Q: How can a small helical protein grip a row of strands where greasy side chains lie among charged ones, which are costly to strip of water? The target is the copper resistance protein NlpE N-terminal domain-containing protein from Vitreoscilla.

Target sequence: MKTLSFALACSFFLAACQYRTHAQIAANHARHQDHDHMREHLAYSMTGDTAENSLDWAGLYVGHIPCPECDSIRIDLELRPDKTYHLQEQHLTENRIHHQQQFTGRFEFDARQPSLIRLDAQAAQRIFFIGEGYAEARNRQTGAPLSNERSYRIAQIKAY

Starting 86-residue minibinder: MSELERQKEGAFEYYRRENRELAEELGADPEELRAALEELKEERKEAFSNLIENFGDDLSPEEKERERREVLERLERMIEEELRRQ

Co-folded model of the target and the binder:
């Protein structure tokens, strides 16, 4: 006779949905301690010092950036360890949302400027610079800063 | 409102919603909810420390330390606020 064993998942995995990468990051670190350290060492040395390998870039970034036709744009940018993202933009006038958009898709670290990420065509290929504890919106064609005088930075408020 | 204050308020708005969502997922056990919210508080303290450094260029070290204390007190009040809602 076959017995059905129900392994009940703990209902306490509620850092779940858009925030479920913390346990995955810990599991990835544990796997890197297996007996084949040489293979993992070679993989790390091939990437060099980049934002991808040096920063806790996965997480949630929130802030306000300048808006040419409104008072400001609230940005909520989620970067996931599997290189997917969620981006919400809320156009604010007099502290009211008069327009908003959401985008999902995949992103890549730029090969020539390794602190830049480029979102896919779903987000019209928006570029962000990834710093320690912040991101900065950049020119989509060049990756250059948008202003010398006004901040386009958003704070990392959660790290995965 | 300064840029630092705007960024802080954006973070608090998100954290308050996250507290509410976590409470809904964990149900009615107040000890379990408190433990989870206290663990999140420690992560949020680090995020706010970075936020103050990245957006508080015009603050003295003493002013930054005052900001850190005020943020911590507010995070603690948010935990108690959510627990009372249950």
């Amino acid at each position: 006779m076959k017995t059905l064993s129900f392994a009940l998942a703990c209902s306490f995995f509620l850092a779940a949905c858009q925030y479920r990468t913390h346990a995955q990051i810990a599991a990835n670190h544990a796997r890197h301690q297996d007996h084949d350290h040489m293979r993992e060492h070679l993989a790390y040395s091939m990437t060099g010092d980049t934002a991808e390998n040096s920063l806790d870039w996965a997480g949630l970034y929130v802030g306000h950036i300048p808006c040419p036709e409104c008072d400001s744009i609230r940005i909520d940018l989620e970067l996931r360890p599997d290189k997917t993202y969620h981006l919400q933009e809320q156009h604010l006038t007099e502290n009211r949302i008069h327009h908003q958009q959401q985008f999902t898709g995949r992103f890549e670290f730029d090969a020539r400027q390794p602190s830049l990420i480029r979102l896919d065509a779903q987000a019209a290929q928006r570029i962000f610079f990834i710093g320690e504890g912040y991101a900065e919106a950049r020119n989509r064609q060049t990756g250059a800063p948008l202003s010398n005088e006004r901040s386009y930075r958003i704070a990392q408020i959660k790290a995965y | 409102m300064s840029e630092l204050e705007r960024q802080k308020e954006g973070a608090f708005e998100y954290y308050r919603r996250e507290n509410r969502e976590l409470a809904e997922e964990l149900g009615a056990d107040p000890e379990e909810l408190r433990a989870a919210l206290e663990e999140l508080k420690e992560e949020r303290k680090e995020a706010f420390s970075n936020l103050i450094e990245n957006f508080g260029d015009d603050l003295s070290p003493e002013e930054k330390e005052r900001e850190r204390r005020e943020v911590l007190e507010r995070l603690e009040r948010m935990i108690e606020e959510e627990l009372r809602r249950q």

A: It has to cover the nonpolar surface while leaving the charges with partners or solvent. All structures and outcomes here are computed predictions, with nothing measured in a lab. Each design is compared with its parent, the best one so far.

Q: What does E43->Y do on the binder's second helix?

A: E43 has no stable target contact, yet predicted binding is weaker with tyrosine. The binder shifts and the ring finds no steady partner, so the contacts leave the loss unexplained.

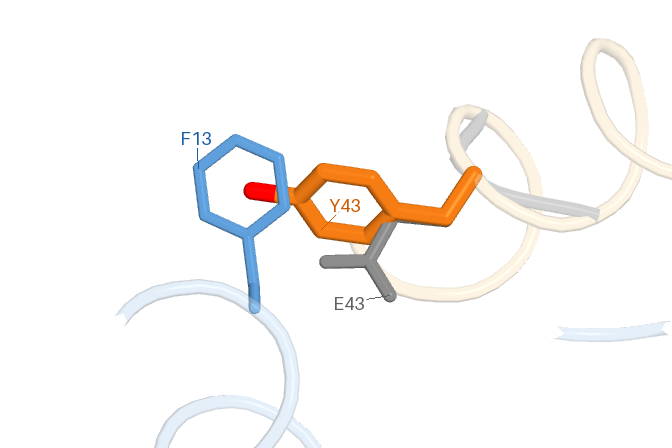
E43->Y near target F13, with the old binder overlaid on the new pose, the old side chain gray, the new one orange and target residues blue. In every panel, a dashed line is a polar contact in that particular model; the text follows the consensus of the predictions, so the two can differ.

Q: What about Y14->E/Y15->E/E25->N on the first helix?

A: Y14 rests on target L60 and I157, Y15 touches I157 and hydrogen-bonds to its backbone, and E25 has no steady partner. Predicted binding is much weaker, with no reliable placement of the binder. Putting charges against a nonpolar patch is the likely cause, though no substitution is isolated.

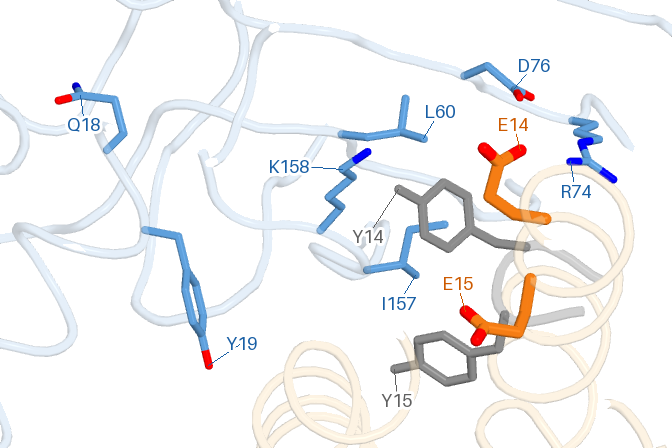
Y14->E/Y15->E, with target residues including L60, I157 and K158.

Q: And L26->F/N54->V/F55->L?

A: L26 makes no lasting contact. On the second helix, N54 hydrogen-bonds to the target's E132 backbone and F55 lies against its R153, I154 and A155. The predicted effect is strongly negative. The pose becomes uncertain, perhaps because that second-helix patch is disturbed.

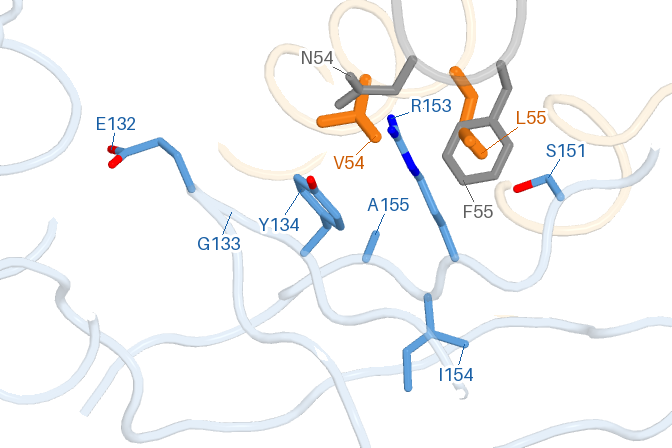
N54->V/F55->L, with target residues including E132, R153, I154 and A155.

Q: What happens with G10->P?

A: G10, in the first helix, only grazes target V62 and R74. Proline is expected to enhance affinity, and this design becomes the parent. The ring settles on V62, and in the shifted pose binder N54 reaches target Y134. Proline often strains a helix, but here its compact nonpolar ring may fill a gap that glycine leaves.

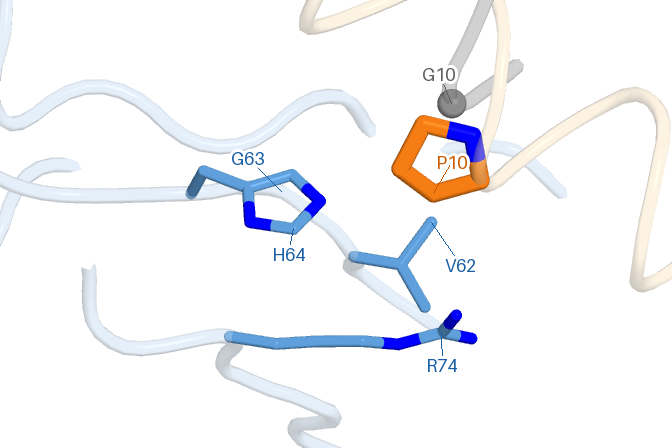
G10->P with target V62, G63, H64 and R74.

Q: How does A23->G/R44->Y/N54->M fare?

A: A23 and R44 lack steady contacts, while N54 touches target Y134 and hydrogen-bonds with E132 and R150. Predicted binding is much stronger, and all three substitutions join P10 in the parent.

M54 lies against target Y134, R153 and A155, Y44 brushes target I157 and K158, and G23 stays unengaged. As the pose moves, binder Q7, P10 and Y14 gain contacts with target H64, R74 and V62 respectively, while binder Y15 and F55 leave target I157 and I154. Methionine's flexible nonpolar chain plausibly suits its patch, but the credit cannot be divided.

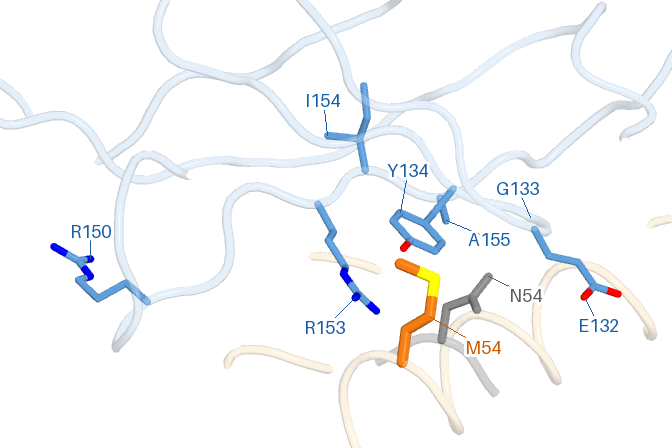
N54->M, with target residues including Y134, R153 and A155.

Q: What about Q7->N/P10->A/L51->I?

A: Q7 leans on target H64 and hydrogen-bonds to its backbone, P10 meets target V62, H64 and R74, and L51 covers target A155. The combination is expected to reduce affinity. I51 keeps its contact, but N7 and A10 only skim the surface, suggesting that the smaller side chains fall short.

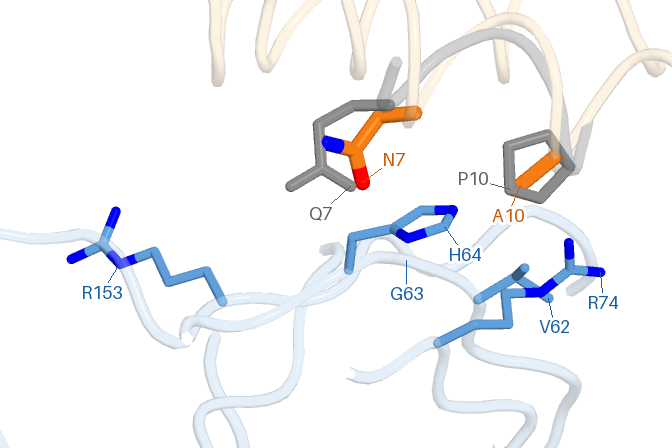
Q7->N/P10->A with target V62, G63, H64, R74 and R153.

Q: And P10->M/E25->M/Y44->R?

A: P10 sits against the target's strands, E25 grazes target M1, and Y44 brushes target I157 and K158. Predicted binding is far weaker. M10 keeps proline's partners and adds target G63, while M25 and R44 hold nothing steadily. Binder Y15 regains target I157, but Q7 loses its packing against target H64, and E43 loses the parent's salt bridge to target K158. Extra bulk at position 10 may displace the binder, though the other substitutions could contribute.

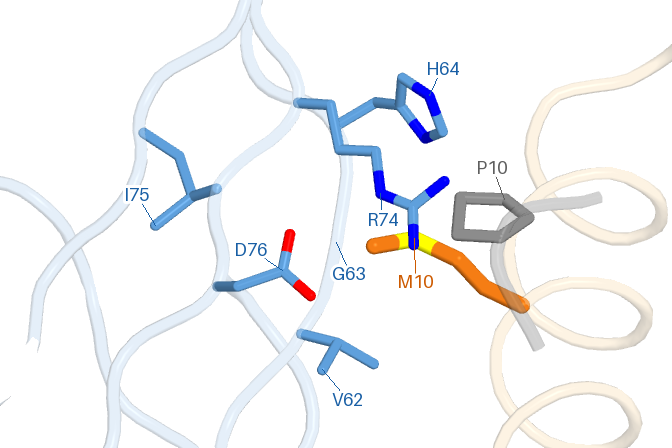
P10->M, with target residues including V62, G63, H64 and R74.

Q: What comes of E21->L/E24->I/L40->M?

A: Neither glutamate has a steady partner, and L40, on the second helix, just reaches target K158. Predicted binding is about the same, so the parent stays. M40 touches as lightly, and the other two remain unengaged, probably burying little new surface.

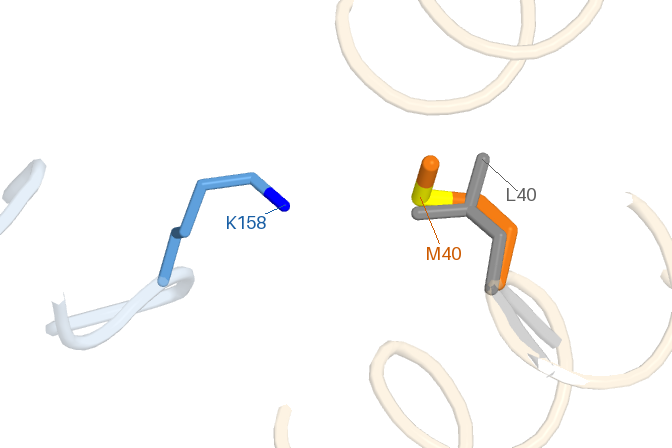
L40->M with target K158, the old binder overlaid on the new pose.

Q: What about E21->F alone?

A: E21 is on the first helix, without a lasting target contact. The predicted effect is neutral, and the substitution is not kept. The ring also finds no stable partner, so its hydrophobicity apparently goes unused.

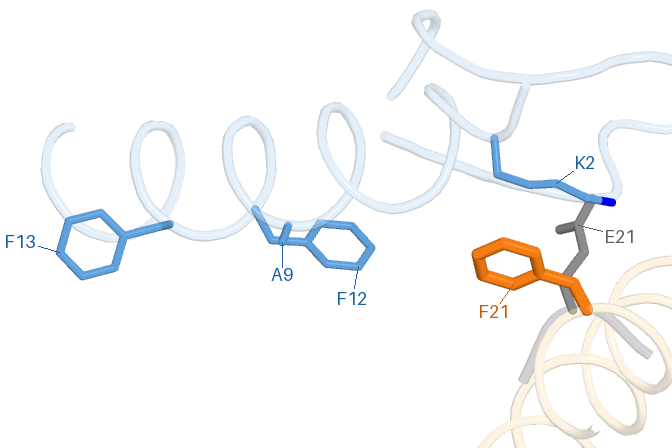
E21->F with target K2, A9, F12 and F13.

Q: What does E13->R do?

A: E13 forms a salt bridge from the first helix to target R74. The predicted effect is negative. Arginine puts a positive charge close to R74, likely turning attraction into repulsion.

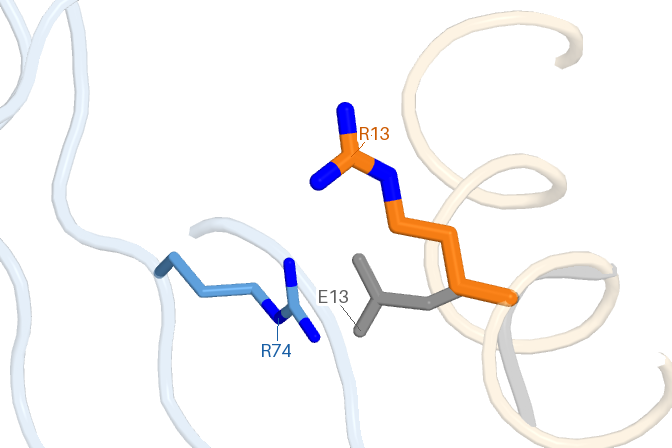
E13->R with target R74.

Q: And P10->D/G27->R/A47->W?

A: P10 contacts target V62, H64 and R74, G27 is an unengaged loop residue, and A47 on the second helix meets target I157. This design is expected to reduce affinity sharply. No dependable pose emerges. A charge beside V62 or a large ring in alanine's space could each be responsible.

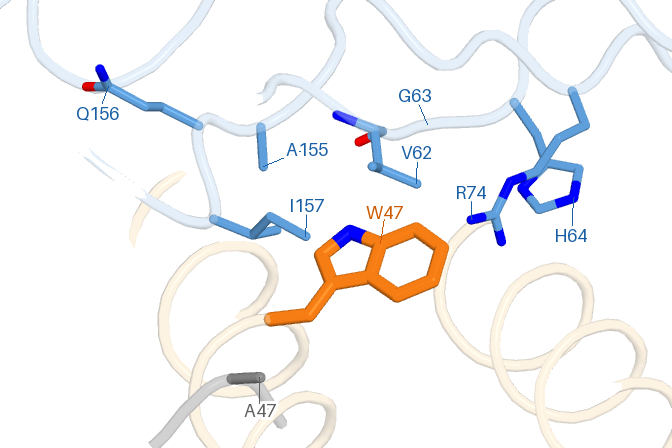
A47->W, with target residues including A155, Q156 and I157.

Q: How about E21->Y/L40->Y/F55->A?

A: E21 has no steady partner, L40 grazes target K158, and F55 now only skims target S151 and R153. Predicted binding is weaker. Y21 brushes target C10 and Y40 hydrogen-bonds to the target's C17 backbone, while binder Q7 and M54 gain target G63 and I154. A55 loses contact, so removing that ring may outweigh the gains, but the cause is unclear.

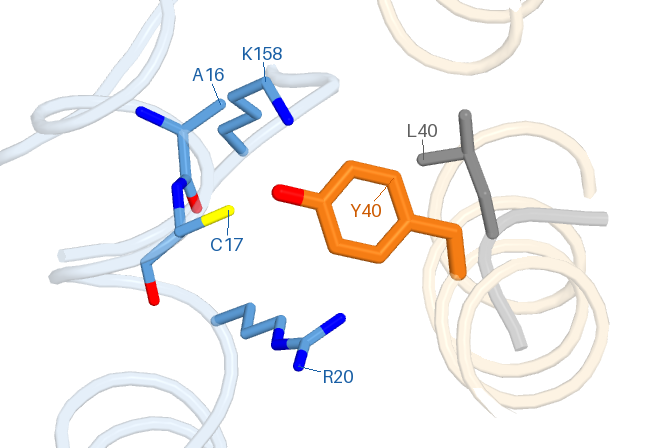
L40->Y with target A16, C17, R20 and K158.

Q: What happens with E24->D?

A: E24, on the first helix, holds no target residue. Expected affinity is essentially unchanged, and the parent stays. Aspartate keeps the charge on a shorter chain and is likewise unengaged.

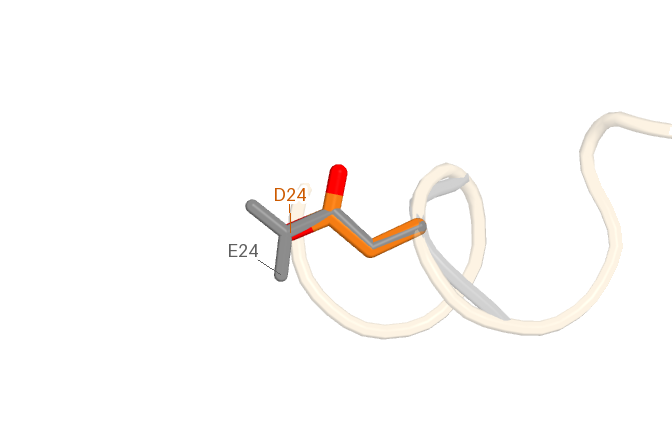
E24->D, the old binder overlaid on the new pose, with no target residue near enough to draw.

Q: And E13->V?

A: E13 pairs with target R74 in the parent. Predicted binding is much weaker, and the binder cannot be placed with confidence. Both replacements at this position remove the carboxylate, suggesting that the salt bridge matters. Valine's poor fit to helices might explain why it costs more than arginine.

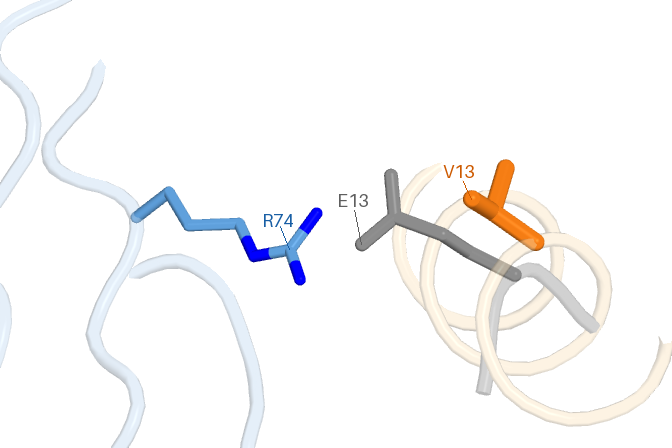
E13->V overlaid on the parent's pose, with target R74.

Q: What about L51->G?

A: L51 extends from the second helix onto target A155. The predicted effect is strongly negative. Glycine loses that contact, and binder M54 also leaves A155. The shifted binder gains bonds from M54 and D57 to target R150, and F55 meets target I154, but these apparently cannot replace the nonpolar cover. Glycine may also loosen the helix.

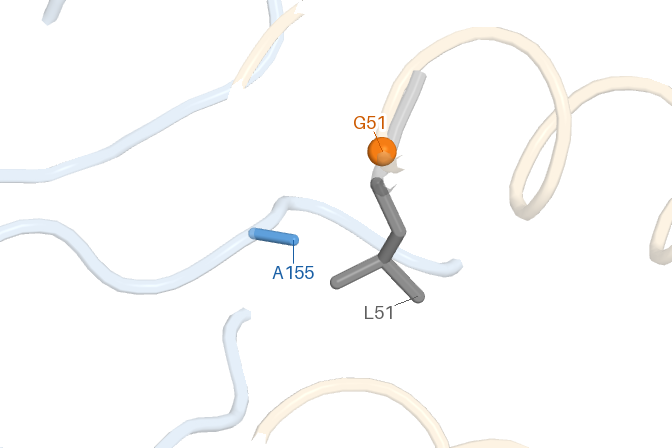
L51->G with target A155.

Q: How does E24->N compare?

A: E24 has no stable partner to lose, and predicted binding holds about level, leaving the parent in place. Asparagine makes no steady contact either, so the charge here seems unimportant to the interface.

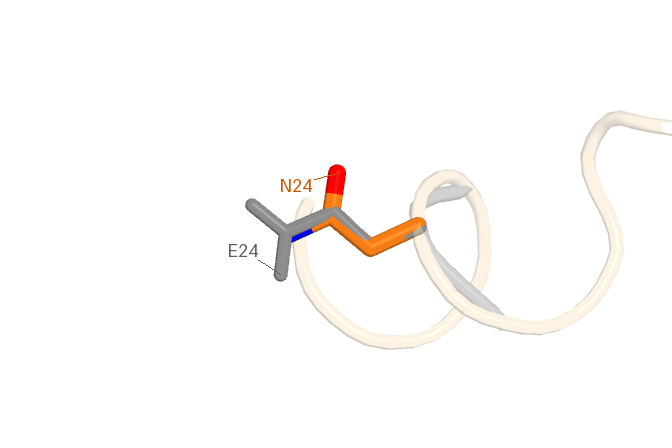
E24->N, the old binder overlaid on the new pose, with no target residue in drawing range.

Q: What does A47->E do?

A: A47 sets its methyl group against target I157. Glutamate is expected to reduce affinity. It still touches I157 in a shifted pose, but a larger, charged side chain probably suits that nonpolar neighbour less well.

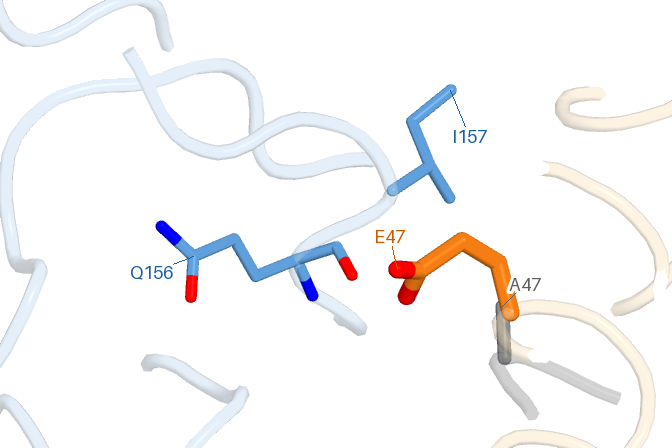
A47->E with target Q156 and I157.

Q: And P10->V?

A: P10 nestles among target V62, H64 and R74. With valine, predicted binding is far weaker. V10 keeps V62 and R74, but neither it nor binder Q7 now rests against H64. Proline's particular shape, beyond its hydrophobicity, seems to position this part of the helix.

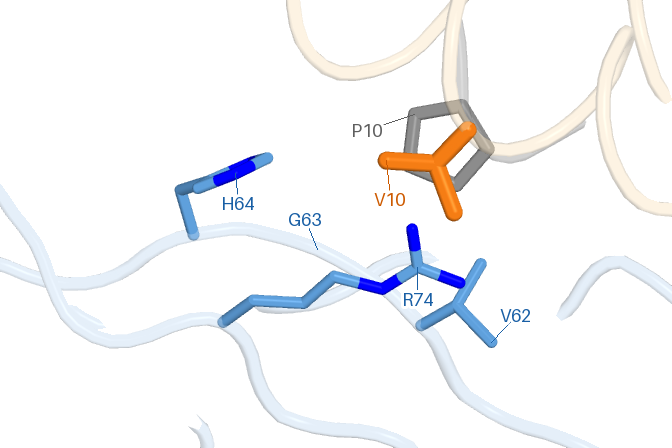
P10->V with target V62, G63, H64 and R74.

Q: Which design is best overall?

A: The one carrying G10->P/A23->G/R44->Y/N54->M, whose predicted binding is much stronger than the starting design's, with a confidently modelled interface.

Its sequence: MSELERQKEPAFEYYRRENRELGEELGADPEELRAALEELKEEYKEAFSNLIEMFGDDLSPEEKERERREVLERLERMIEEELRRQ

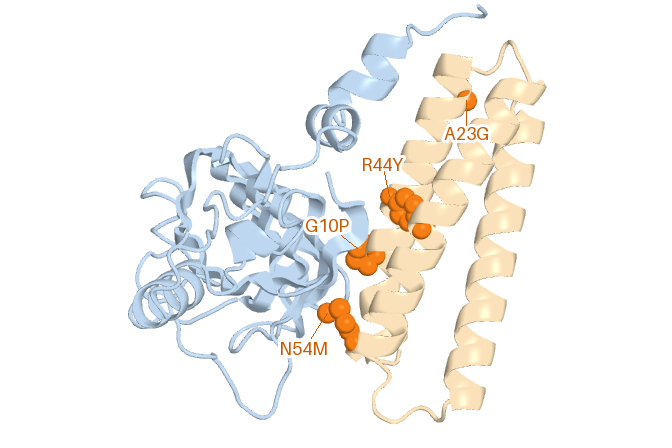
The whole final complex, with the target pale blue, the binder pale orange and side chains that differ from the start as orange spheres.

Q: What does this target want from a binder?

A: The predictions favor a closely fitted nonpolar centre with polar partners around it. On the binder's first helix, that means proline at 10 against target V62, H64 and R74, with R6 and Q7 against H64 and Q7 bonding to its backbone. Aromatic Y14 covers target L60, V62 and I157 and hydrogen-bonds to D76.

On the second helix, they favor small A47 against target I157, leucine at 51 over target A155, and flexible, nonpolar M54 across target Y134, R153 and A155, while N50 bonds to the target's G133 backbone. Acidic side chains meet the target's positive charges, E13 pairing with R74, and E18 and E43 with K158.

Single substitutions give the clearest support for binder P10, E13, A47 and L51. The predictions argue against removing the acid at 13 or 43, adding one at 47, stripping the side chain from 51, or treating another nonpolar residue as equivalent to P10. Substitutions at 21 and 24, which lack steady target contacts, bring no predicted gain.